# Designing a minibinder against a Pseudoalteromonas DUF3224 protein

The target is a DUF3224 domain-containing protein from Pseudoalteromonas.

Target sequence: MAITGTFQISNWQESVTTSMENNCKISNAVVDQSYSGDIIGTSQIHYQLYYNSEGNARFTGYEVLTLTEDQSKKIILQHAGKFEGGSASAQLDVIDCNFDDNLIGKTGNFISKEGGKADYRIG

Starting binder sequence: MKFVNVKAIVDGVEHLAHFNLGNDMILAVRSKFEADGKSYLLVIERLDDEGDYYSVRLFRLDGEEAYLLKEIEGEALPNVDVTIEVN

The two are predicted to dock like this:
Amino acid sequence: MAITGTFQISNWQESVTTSMENNCKISNAVVDQSYSGDIIGTSQIHYQLYYNSEGNARFTGYEVLTLTEDQSKKIILQHAGKFEGGSASAQLDVIDCNFDDNLIGKTGNFISKEGGKADYRIG
Amino acid sequence: MKFVNVKAIVDGVEHLAHFNLGNDMILAVRSKFEADGKSYLLVIERLDDEGDYYSVRLFRLDGEEAYLLKEIEGEALPNVDVTIEVN
């Protein structure tokens, strides 16, 4: 049975680390989010992004998700995704979890919605 | 493609940021940086749903306080380069 819900971006920090020809760039971002649905918690993601000359991007990163019910409970997710046509989507992999070994190795995705929201699915 | 490319210059220190105004996931990009032992915050914000207008604000941070140093607003073009400088 899949773990599903939504998350909401609450803060996006991003700096350009490398500028290249034709407006191509590499940047790093730190992103804060809140989760609702099957997971209730907050998280922070560290992304590295490559933007091509058309403004589309590929990104990878790691997310630390902390559960509201118990702030010591953490899930570590790896992201691999893209930004195209104004929308973001990514593959999610649970790479570590300190309270439920059955979560480790589960995969999923998110698909963005307007207003800094996204639908997630794990499992 | 509607990028706002920002170069912030504080005490001769350059900091680069950008915001793709077509990104419907976020309303603002924040970027913290240090110059000469002081902390600063650059905020690039989309002002309308279509991404036609933007603002750039530069703050100095002092503990929990943020002091606005300068603000620039403008109309987006396919690519906009903005320099915001204080000394």
């Amino acid at each position: 049975m899949a773990i599903t819900g939504t998350f909401q971006i609450s803060n996006w920090q991003e700096s350009v680390t490398t500028s290249m020809e034709n407006n191509c760039k590499i940047s790093n971002a730190v992103v804060d989010q809140s989760y609702s649905g099957d997971i209730i918690g907050t998280s922070q993601i560290h992304y590295q992004l490559y933007y091509n000359s058309e403004g589309n991007a590929r990104f990878t990163g790691y997310e630390v998700l902390t559960l509201t019910e118990d702030q010591s409970k953490k899930i570590i997710l790896q992201h691999a995704g893209k930004f195209e046509g104004g929308s973001a989507s990514a593959q999610l992999d649970v790479i570590d979890c300190n309270f439920d070994d059955n979560l480790i190795g589960k995969t999923g995705n998110f698909i963005s919605k307007e207003g800094g929201k996204a639908d997630y699915r794990i499992g | 493609m509607k990028f706002v490319n920002v170069k912030a210059i504080v005490d001769g220190v350059e900091h680069l940021a950008h915001f793709n105004l077509g990104n419907d996931m976020i309303l603002a990009v924040r970027s913290k940086f240090e110059a000469d032992g002081k902390s600063y915050l650059l905020v690039i914000e989309r002002l309308d749903d279509e991404g036609d207008y933007y603002s750039v604000r530069l703050f100095r941070l002092d503990g929990e306080e943020a002091y606005l140093l300068k603000e620039i607003e403008g109309e987006a073009l396919p690519n906009v380069d903005v320099t915001i400088e204080v000394n």

Every structure and binding outcome described here is a computational prediction, not a measurement.

## N23V/A28G

Binder loop residue N23 rests against target F83, while strand residue A28 grazes target W12. How does N23V/A28G compare with the starting design?

Prediction: The mutant ranks lower, with no reliable bound arrangement. Glycine may loosen the strand, or valine may suit the loop poorly. The starting design remains the current lead.

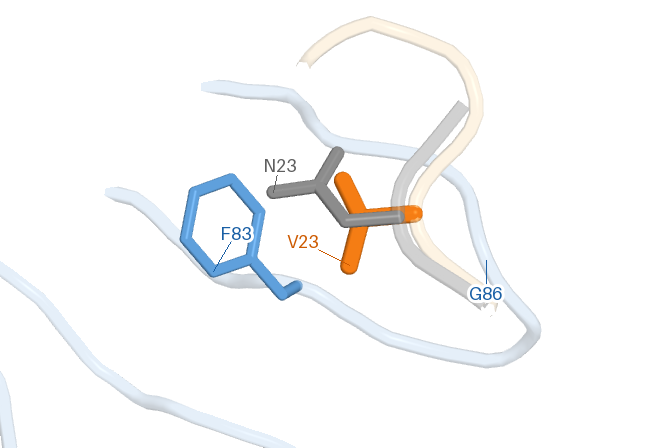
N23V near target F83 and G86, with old side chains in gray, new ones in orange and target residues in blue. These views use one predicted model apiece and draw its polar contacts as dashes; only those that persist from model to model count as bonds in the text.

## F3Y/A17E

In the binder's first strand, F3 lies against target Y51 and G55; in its second, A17 brushes target E14 and V16. What does F3Y/A17E do?

Prediction: Predicted affinity falls sharply, and the model cannot place the binder with confidence. A glutamate near target E14 could be repelled, though the tyrosine may also contribute.

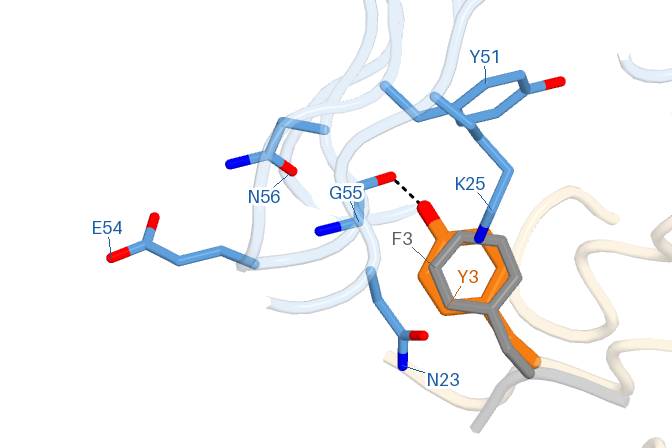
F3Y beside target K25, Y51 and G55.

## M1L/N20K

The binder's terminal M1 touches target E54 and G55, and its strand residue N20 hydrogen-bonds to the backbone of that glycine. How does M1L/N20K fare?

Prediction: It is strongly disfavored by the calculation. No dependable complex emerges, perhaps because lysine is too long to reproduce the asparagine's hydrogen bond.

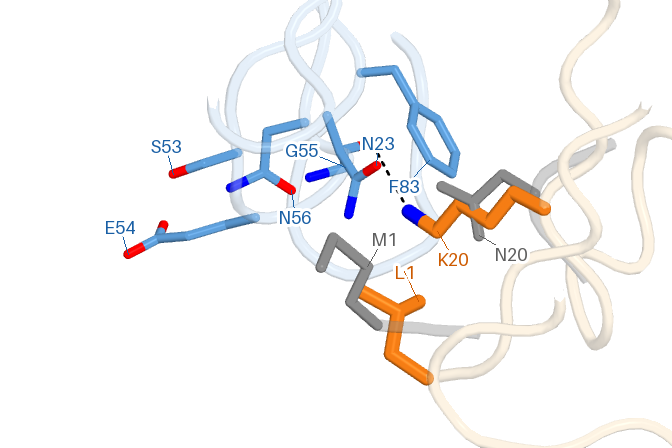
M1L/N20K near target E54, G55 and F83.

## R30L/K32R

On the binder's third strand, R30 hydrogen-bonds to target N11 and pairs its backbone with target W12 and E14. Binder K32 only skims target Q13. Does R30L/K32R help or hurt?

Prediction: It is expected to hurt. The binding geometry is uncertain, but leucine cannot make the side-chain bond to N11, which may be part of the cost.

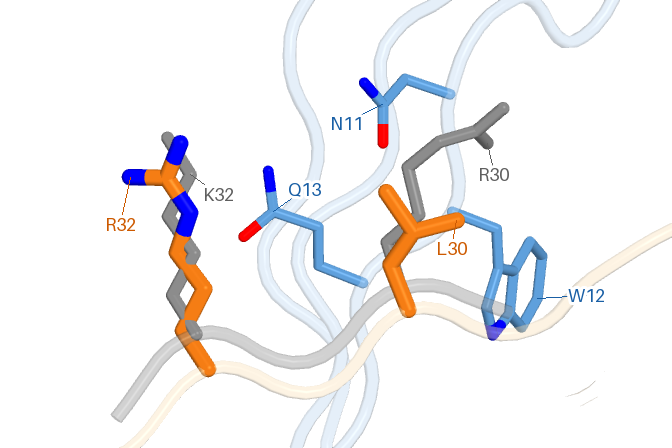
R30L/K32R with target N11, W12 and Q13.

## F3D/K32E

Binder F3 packs against target Y51 and G55, and binder K32 sits loosely by target Q13. What happens when F3D/K32E makes both acidic?

Prediction: Predicted affinity rises greatly, and this mutant becomes the current lead. D3 forms a salt bridge with target K25 and a hydrogen bond with target N23, while E32 lightly touches target Q13 and S15. Binder H18 loses its hydrogen bond to target K25, and binder D24 its backbone bond to target G115. Pairing an acid with the lysine plausibly outweighs these losses, although neither replacement is tested alone.

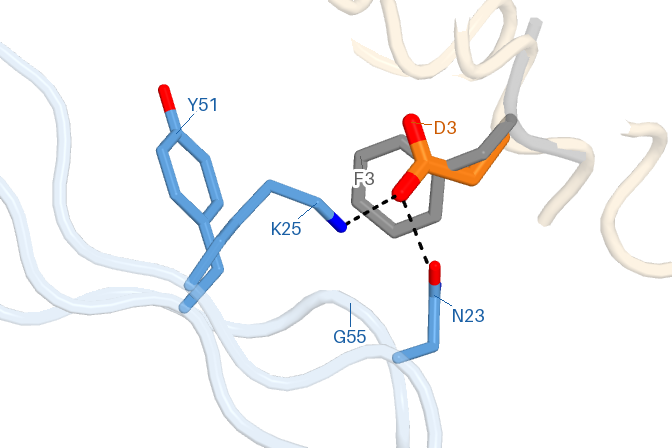
F3D among target N23, K25, Y51 and G55.

## R30S/S31H

Binder R30 bonds to target N11, W12 and E14. Its neighbor S31 hydrogen-bonds to target S15 and the backbone of target E14. How does R30S/S31H compare with the current lead?

Prediction: The mutant ranks far lower. S30 keeps the backbone pairing but not the N11 bond, and H31 merely leans on target S15. Binder H15 also loses its bond to that serine, while binder V29 gains packing on target W12. The thinner hydrogen-bond network probably explains the drop.

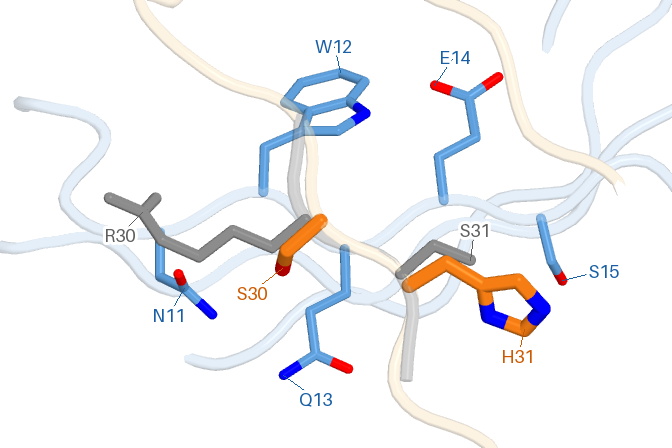
R30S/S31H along target N11 through S15.

## H18E/M25F

Binder H18, in the second strand, hydrogen-bonds to target E14 and packs against target V16, K25 and Y51. Binder loop residue M25 nestles among target F7, I9, F110 and S112. What follows from H18E/M25F?

Prediction: The binder is much less likely to bind, by the model, which finds no convincing placement. Glutamate would face the like charge of target E14, and a rigid ring may fit less easily than methionine.

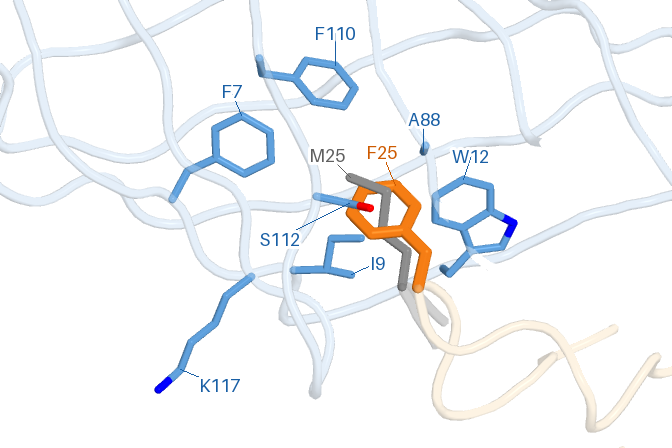
M25F among target F7, I9, W12, F110 and S112.

## H15Q/G22L

Binder strand residue H15 hydrogen-bonds to target S15, and loop residue G22 just reaches target F83 and G86. Where does H15Q/G22L rank?

Prediction: It ranks far below the current lead, with its position on the target unresolved. Glutamine may miss the histidine's bond, or leucine may disturb the loop.

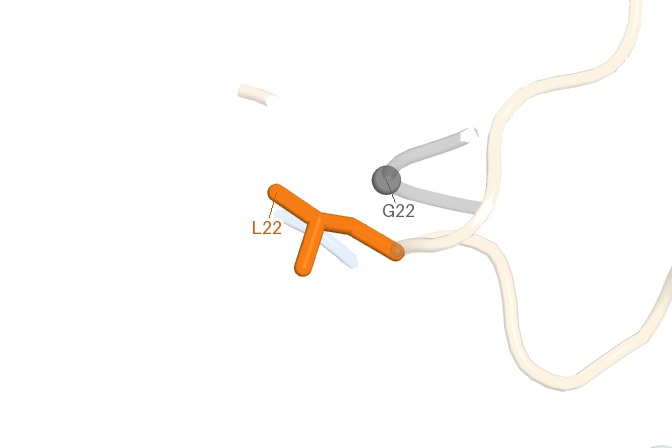
G22L, with no target residue close enough to be drawn.

## N23Q/A28R

Binder N23 contacts target F83, and binder A28 is marginally in touch with target W12. What is the effect of lengthening both with N23Q/A28R?

Prediction: The calculation strongly disfavors it and gives no trustworthy complex. As with N23V/A28G, both positions change together, so either could be the sensitive one.

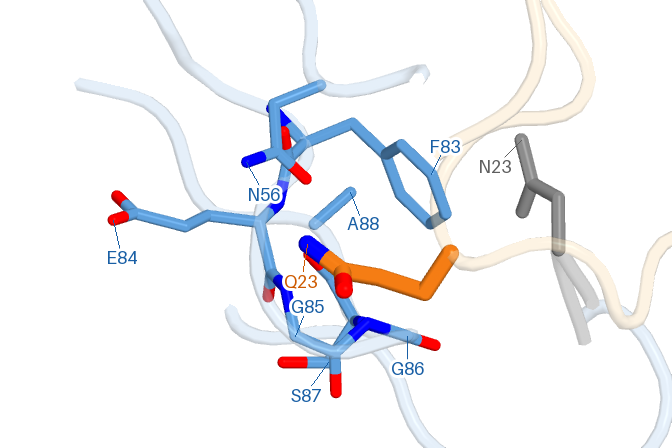
N23Q laid onto the current lead's pose, near target F83, G86 and A88.

## M1S/N20S

In the current lead, binder M1 has no lasting target contact, and binder N20 only grazes target G55 and F83. Does M1S/N20S make a difference?

Prediction: Predicted affinity falls steeply, and no clear binding mode remains. Such faint contacts do not explain the result.

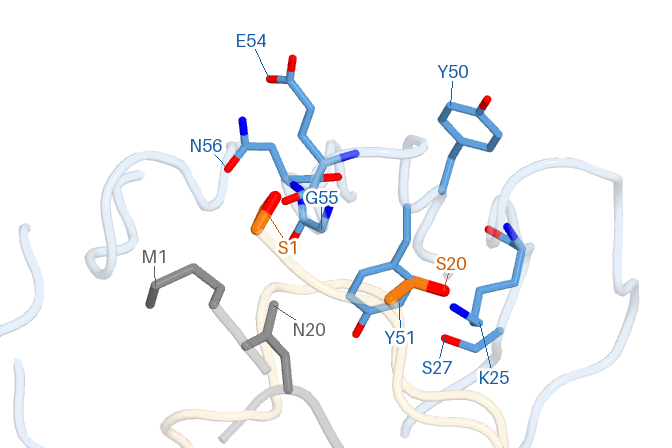
M1S/N20S laid onto the current lead's pose, near target Y51, E54 and G55.

## N5R/I26L

Binder N5, in the first strand, hydrogen-bonds to target N23 and K25, while binder loop residue I26 rests on target W12. How does the model judge N5R/I26L?

Prediction: The pair is expected to hurt considerably. L26 packs against target I9 and W12, and R5 still bonds to target N23 but no longer to K25. Putting a positive charge beside that lysine is a likely cost.

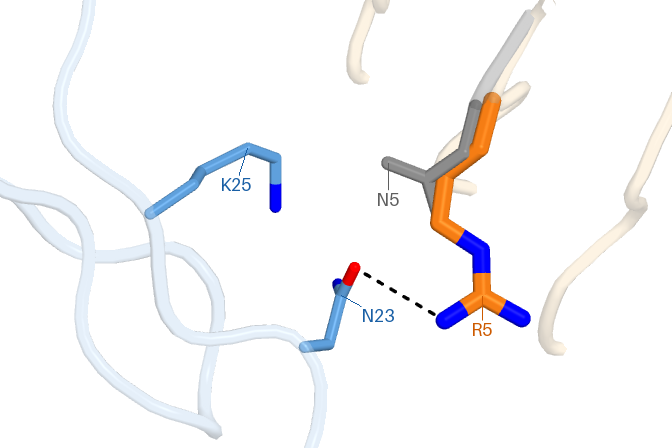
N5R beside target N23 and K25.

## A17G/I26F

Binder A17 lightly touches target E14 and V16, and binder I26 packs against target W12. What comes of A17G/I26F?

Prediction: The mutant ranks much lower. F26 stays on target W12, G17 skims target V16, and binder D24 regains its backbone bond to target G115. However, binder H15 loses its bond to target S15, and binder H18 lets go of target E14 and V16. Glycine may destabilize the strand carrying both histidines.

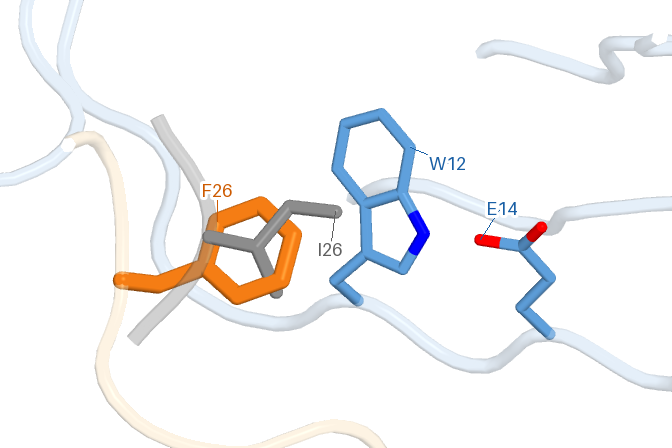
I26F next to target W12 and E14.

## S31E/N79I

Binder S31 hydrogen-bonds to target E14 and S15, while binder loop residue N79 barely reaches target N23. Is S31E/N79I more or less likely to bind?

Prediction: It is far less likely to bind, by the model, and its placement is uncertain. Together with the S31H mutant, this suggests that a small hydroxyl side chain suits position 31, though neither isolates it.

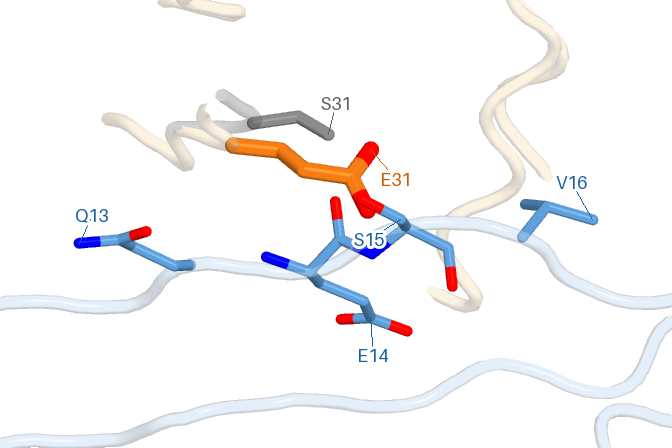
S31E laid onto the current lead's pose, along target Q13 through V16.

## G22E/L41E

Binder G22 brushes target F83 and G86, and L41, in the binder's fourth strand, makes no persistent target contact. What does G22E/L41E bring?

Prediction: Predicted affinity rises, and the mutant is carried forward as the current lead. E41 hydrogen-bonds to target Q13, binder V29 gains packing on target W12, and E22 only skims target G86. A carboxylate is a good partner for the glutamine's amide, so E41 may supply the gain, but E22 cannot be ruled out.

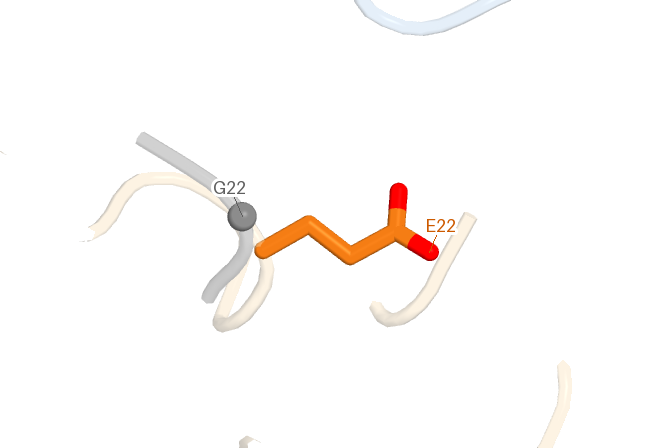
G22E, with no target residue near enough to appear.

## L16Q/R30M

Binder L16 packs against target V16 and pairs with its backbone. Binder R30 pairs with the backbone of target W12 and E14. How does L16Q/R30M turn out?

Prediction: It is heavily disfavored by the calculation, which settles on no reliable pose. Either side chain could in principle keep the backbone bonds, but polar glutamine is probably a poorer neighbor for valine.

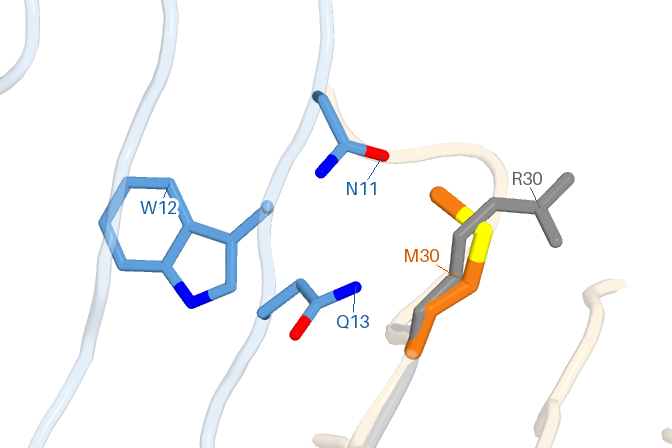
R30M laid onto the current lead's pose, by target N11, W12 and Q13.

## I26V/R30F

Binder I26 now touches both target I9 and W12, and binder R30 holds its backbone pairing with target W12 and E14. What changes with I26V/R30F?

Prediction: The mutant ranks lower. F30 keeps the pairing and packs against target Q13, and binder D24 bonds to target G115. The shorter V26 keeps W12 but loses I9, and binder H18 loses target E14 and V16. These losses seem to outweigh the gains.

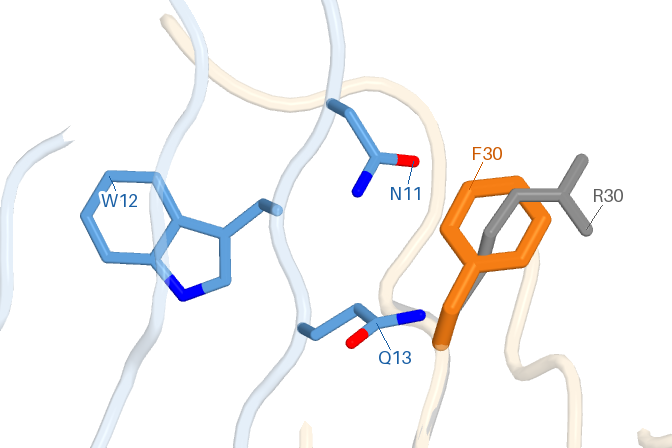
R30F alongside target N11, W12 and Q13.

## H18S/M25F

Binder H18 contacts target E14, V16, K25 and Y51. Binder M25 here lies against target F83, A88 and S112, with a backbone bond to target G116. How does H18S/M25F perform?

Prediction: Predicted affinity falls. F25 packs among target F7, I9, W12, A88, F110 and S112 but lacks the G116 bond, and S18 touches only target K25. Binder E32 gains a backbone bond to target Q13, while binder N5 loses its bond to target K25, and binder I26 and V29 lose packing on target I9 and W12, respectively. The ring's broad contact apparently does not compensate. H18E/M25F does poorly too, so the shared phenylalanine and the missing histidine are both suspects.

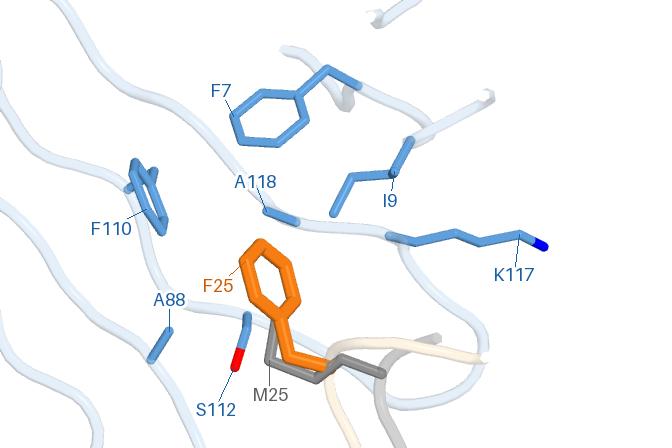
M25F surrounded by target F7, I9, A88, F110 and S112.

## V29R/E32H

On the binder's third strand, V29 packs against target W12 and E14, and E32 now hydrogen-bonds to and rests on target Q13. Does V29R/E32H help or hurt?

Prediction: It is expected to hurt badly, and the model offers no credible complex. Arginine might seem a match for target E14, but losing valine's compact packing or the glutamate's bond may matter more.

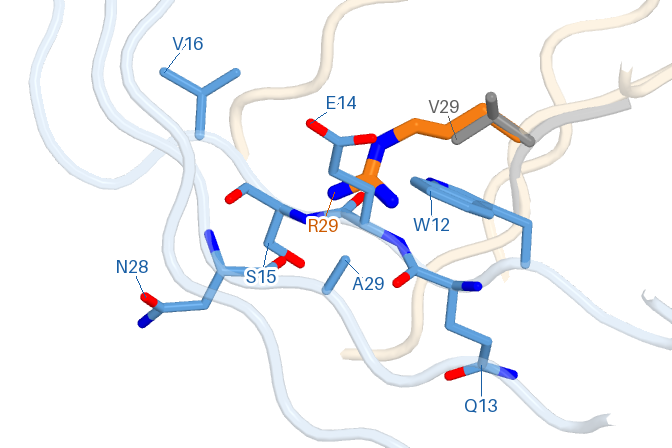
V29R laid onto the current lead's pose, near target W12, Q13 and E14.

## D3E/N20L

Binder D3 forms a salt bridge with target K25 and a hydrogen bond with target N23, while binder N20 grazes target G55. Where does D3E/N20L stand?

Prediction: It ranks far lower. E3 keeps both interactions, L20 packs against target F83, and binder R30 bonds to target N11. Yet binder H18 loses target E14 and V16, and binder M25 loses target A88. Either longer side chain may nudge the binder out of its fit.

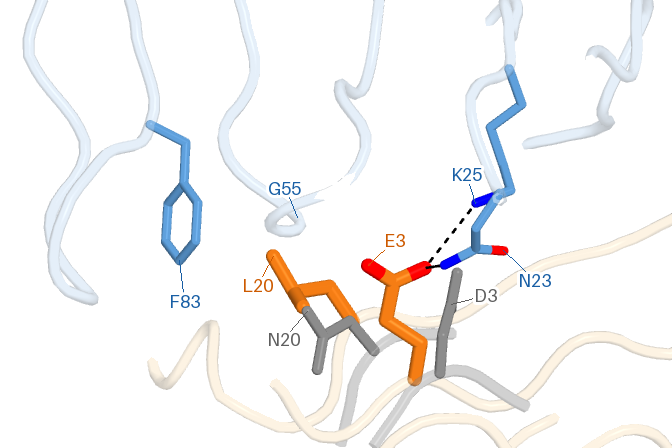
D3E/N20L with target N23, K25, G55 and F83.

## The resulting design

The best design carries F3D/G22E/K32E/L41E. It ranks far higher than the starting design, and its interface is predicted with confidence.

Final binder sequence: MKDVNVKAIVDGVEHLAHFNLENDMILAVRSEFEADGKSYELVIERLDDEGDYYSVRLFRLDGEEAYLLKEIEGEALPNVDVTIEVN

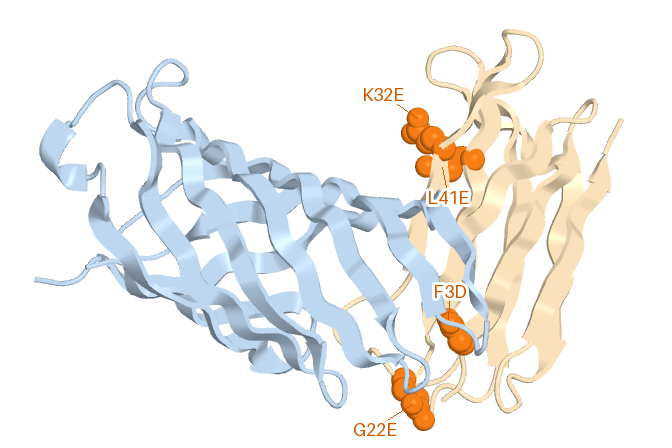
The whole final complex, with the target in pale blue, the binder in pale orange and side chains that differ from the start as orange spheres.

## What this target wants from a binder

The predictions favor backbone pairing along the target strand from W12 to V16, supplied by binder L16 and R30. Around it, they favor polar partners: binder H15 and the small S31 for target S15, H18 for target E14, and glutamates at 32 and 41 for target Q13. Target N23 and K25 are best served by a short acid at binder position 3 and asparagine at 5.

The favored nonpolar contacts are aliphatic: binder L16 on target V16, I26 on target I9 and W12, V29 on target W12 and E14, and flexible M25 against target F83, A88 and S112. Binder H18 also packs against target V16, K25 and Y51, and its hold on E14 and V16 slips in several lower-ranked mutants.

The calculations argue against a positive charge near target K25, acids at binder positions 17 and 18 beside target E14, glycine in the contacting strands, and bulkier residues at 25, 29 or 31. Every mutant replacing binder N20, N23 or R30 also ranks lower. Because replacements always come in pairs, these preferences for individual positions remain inferences.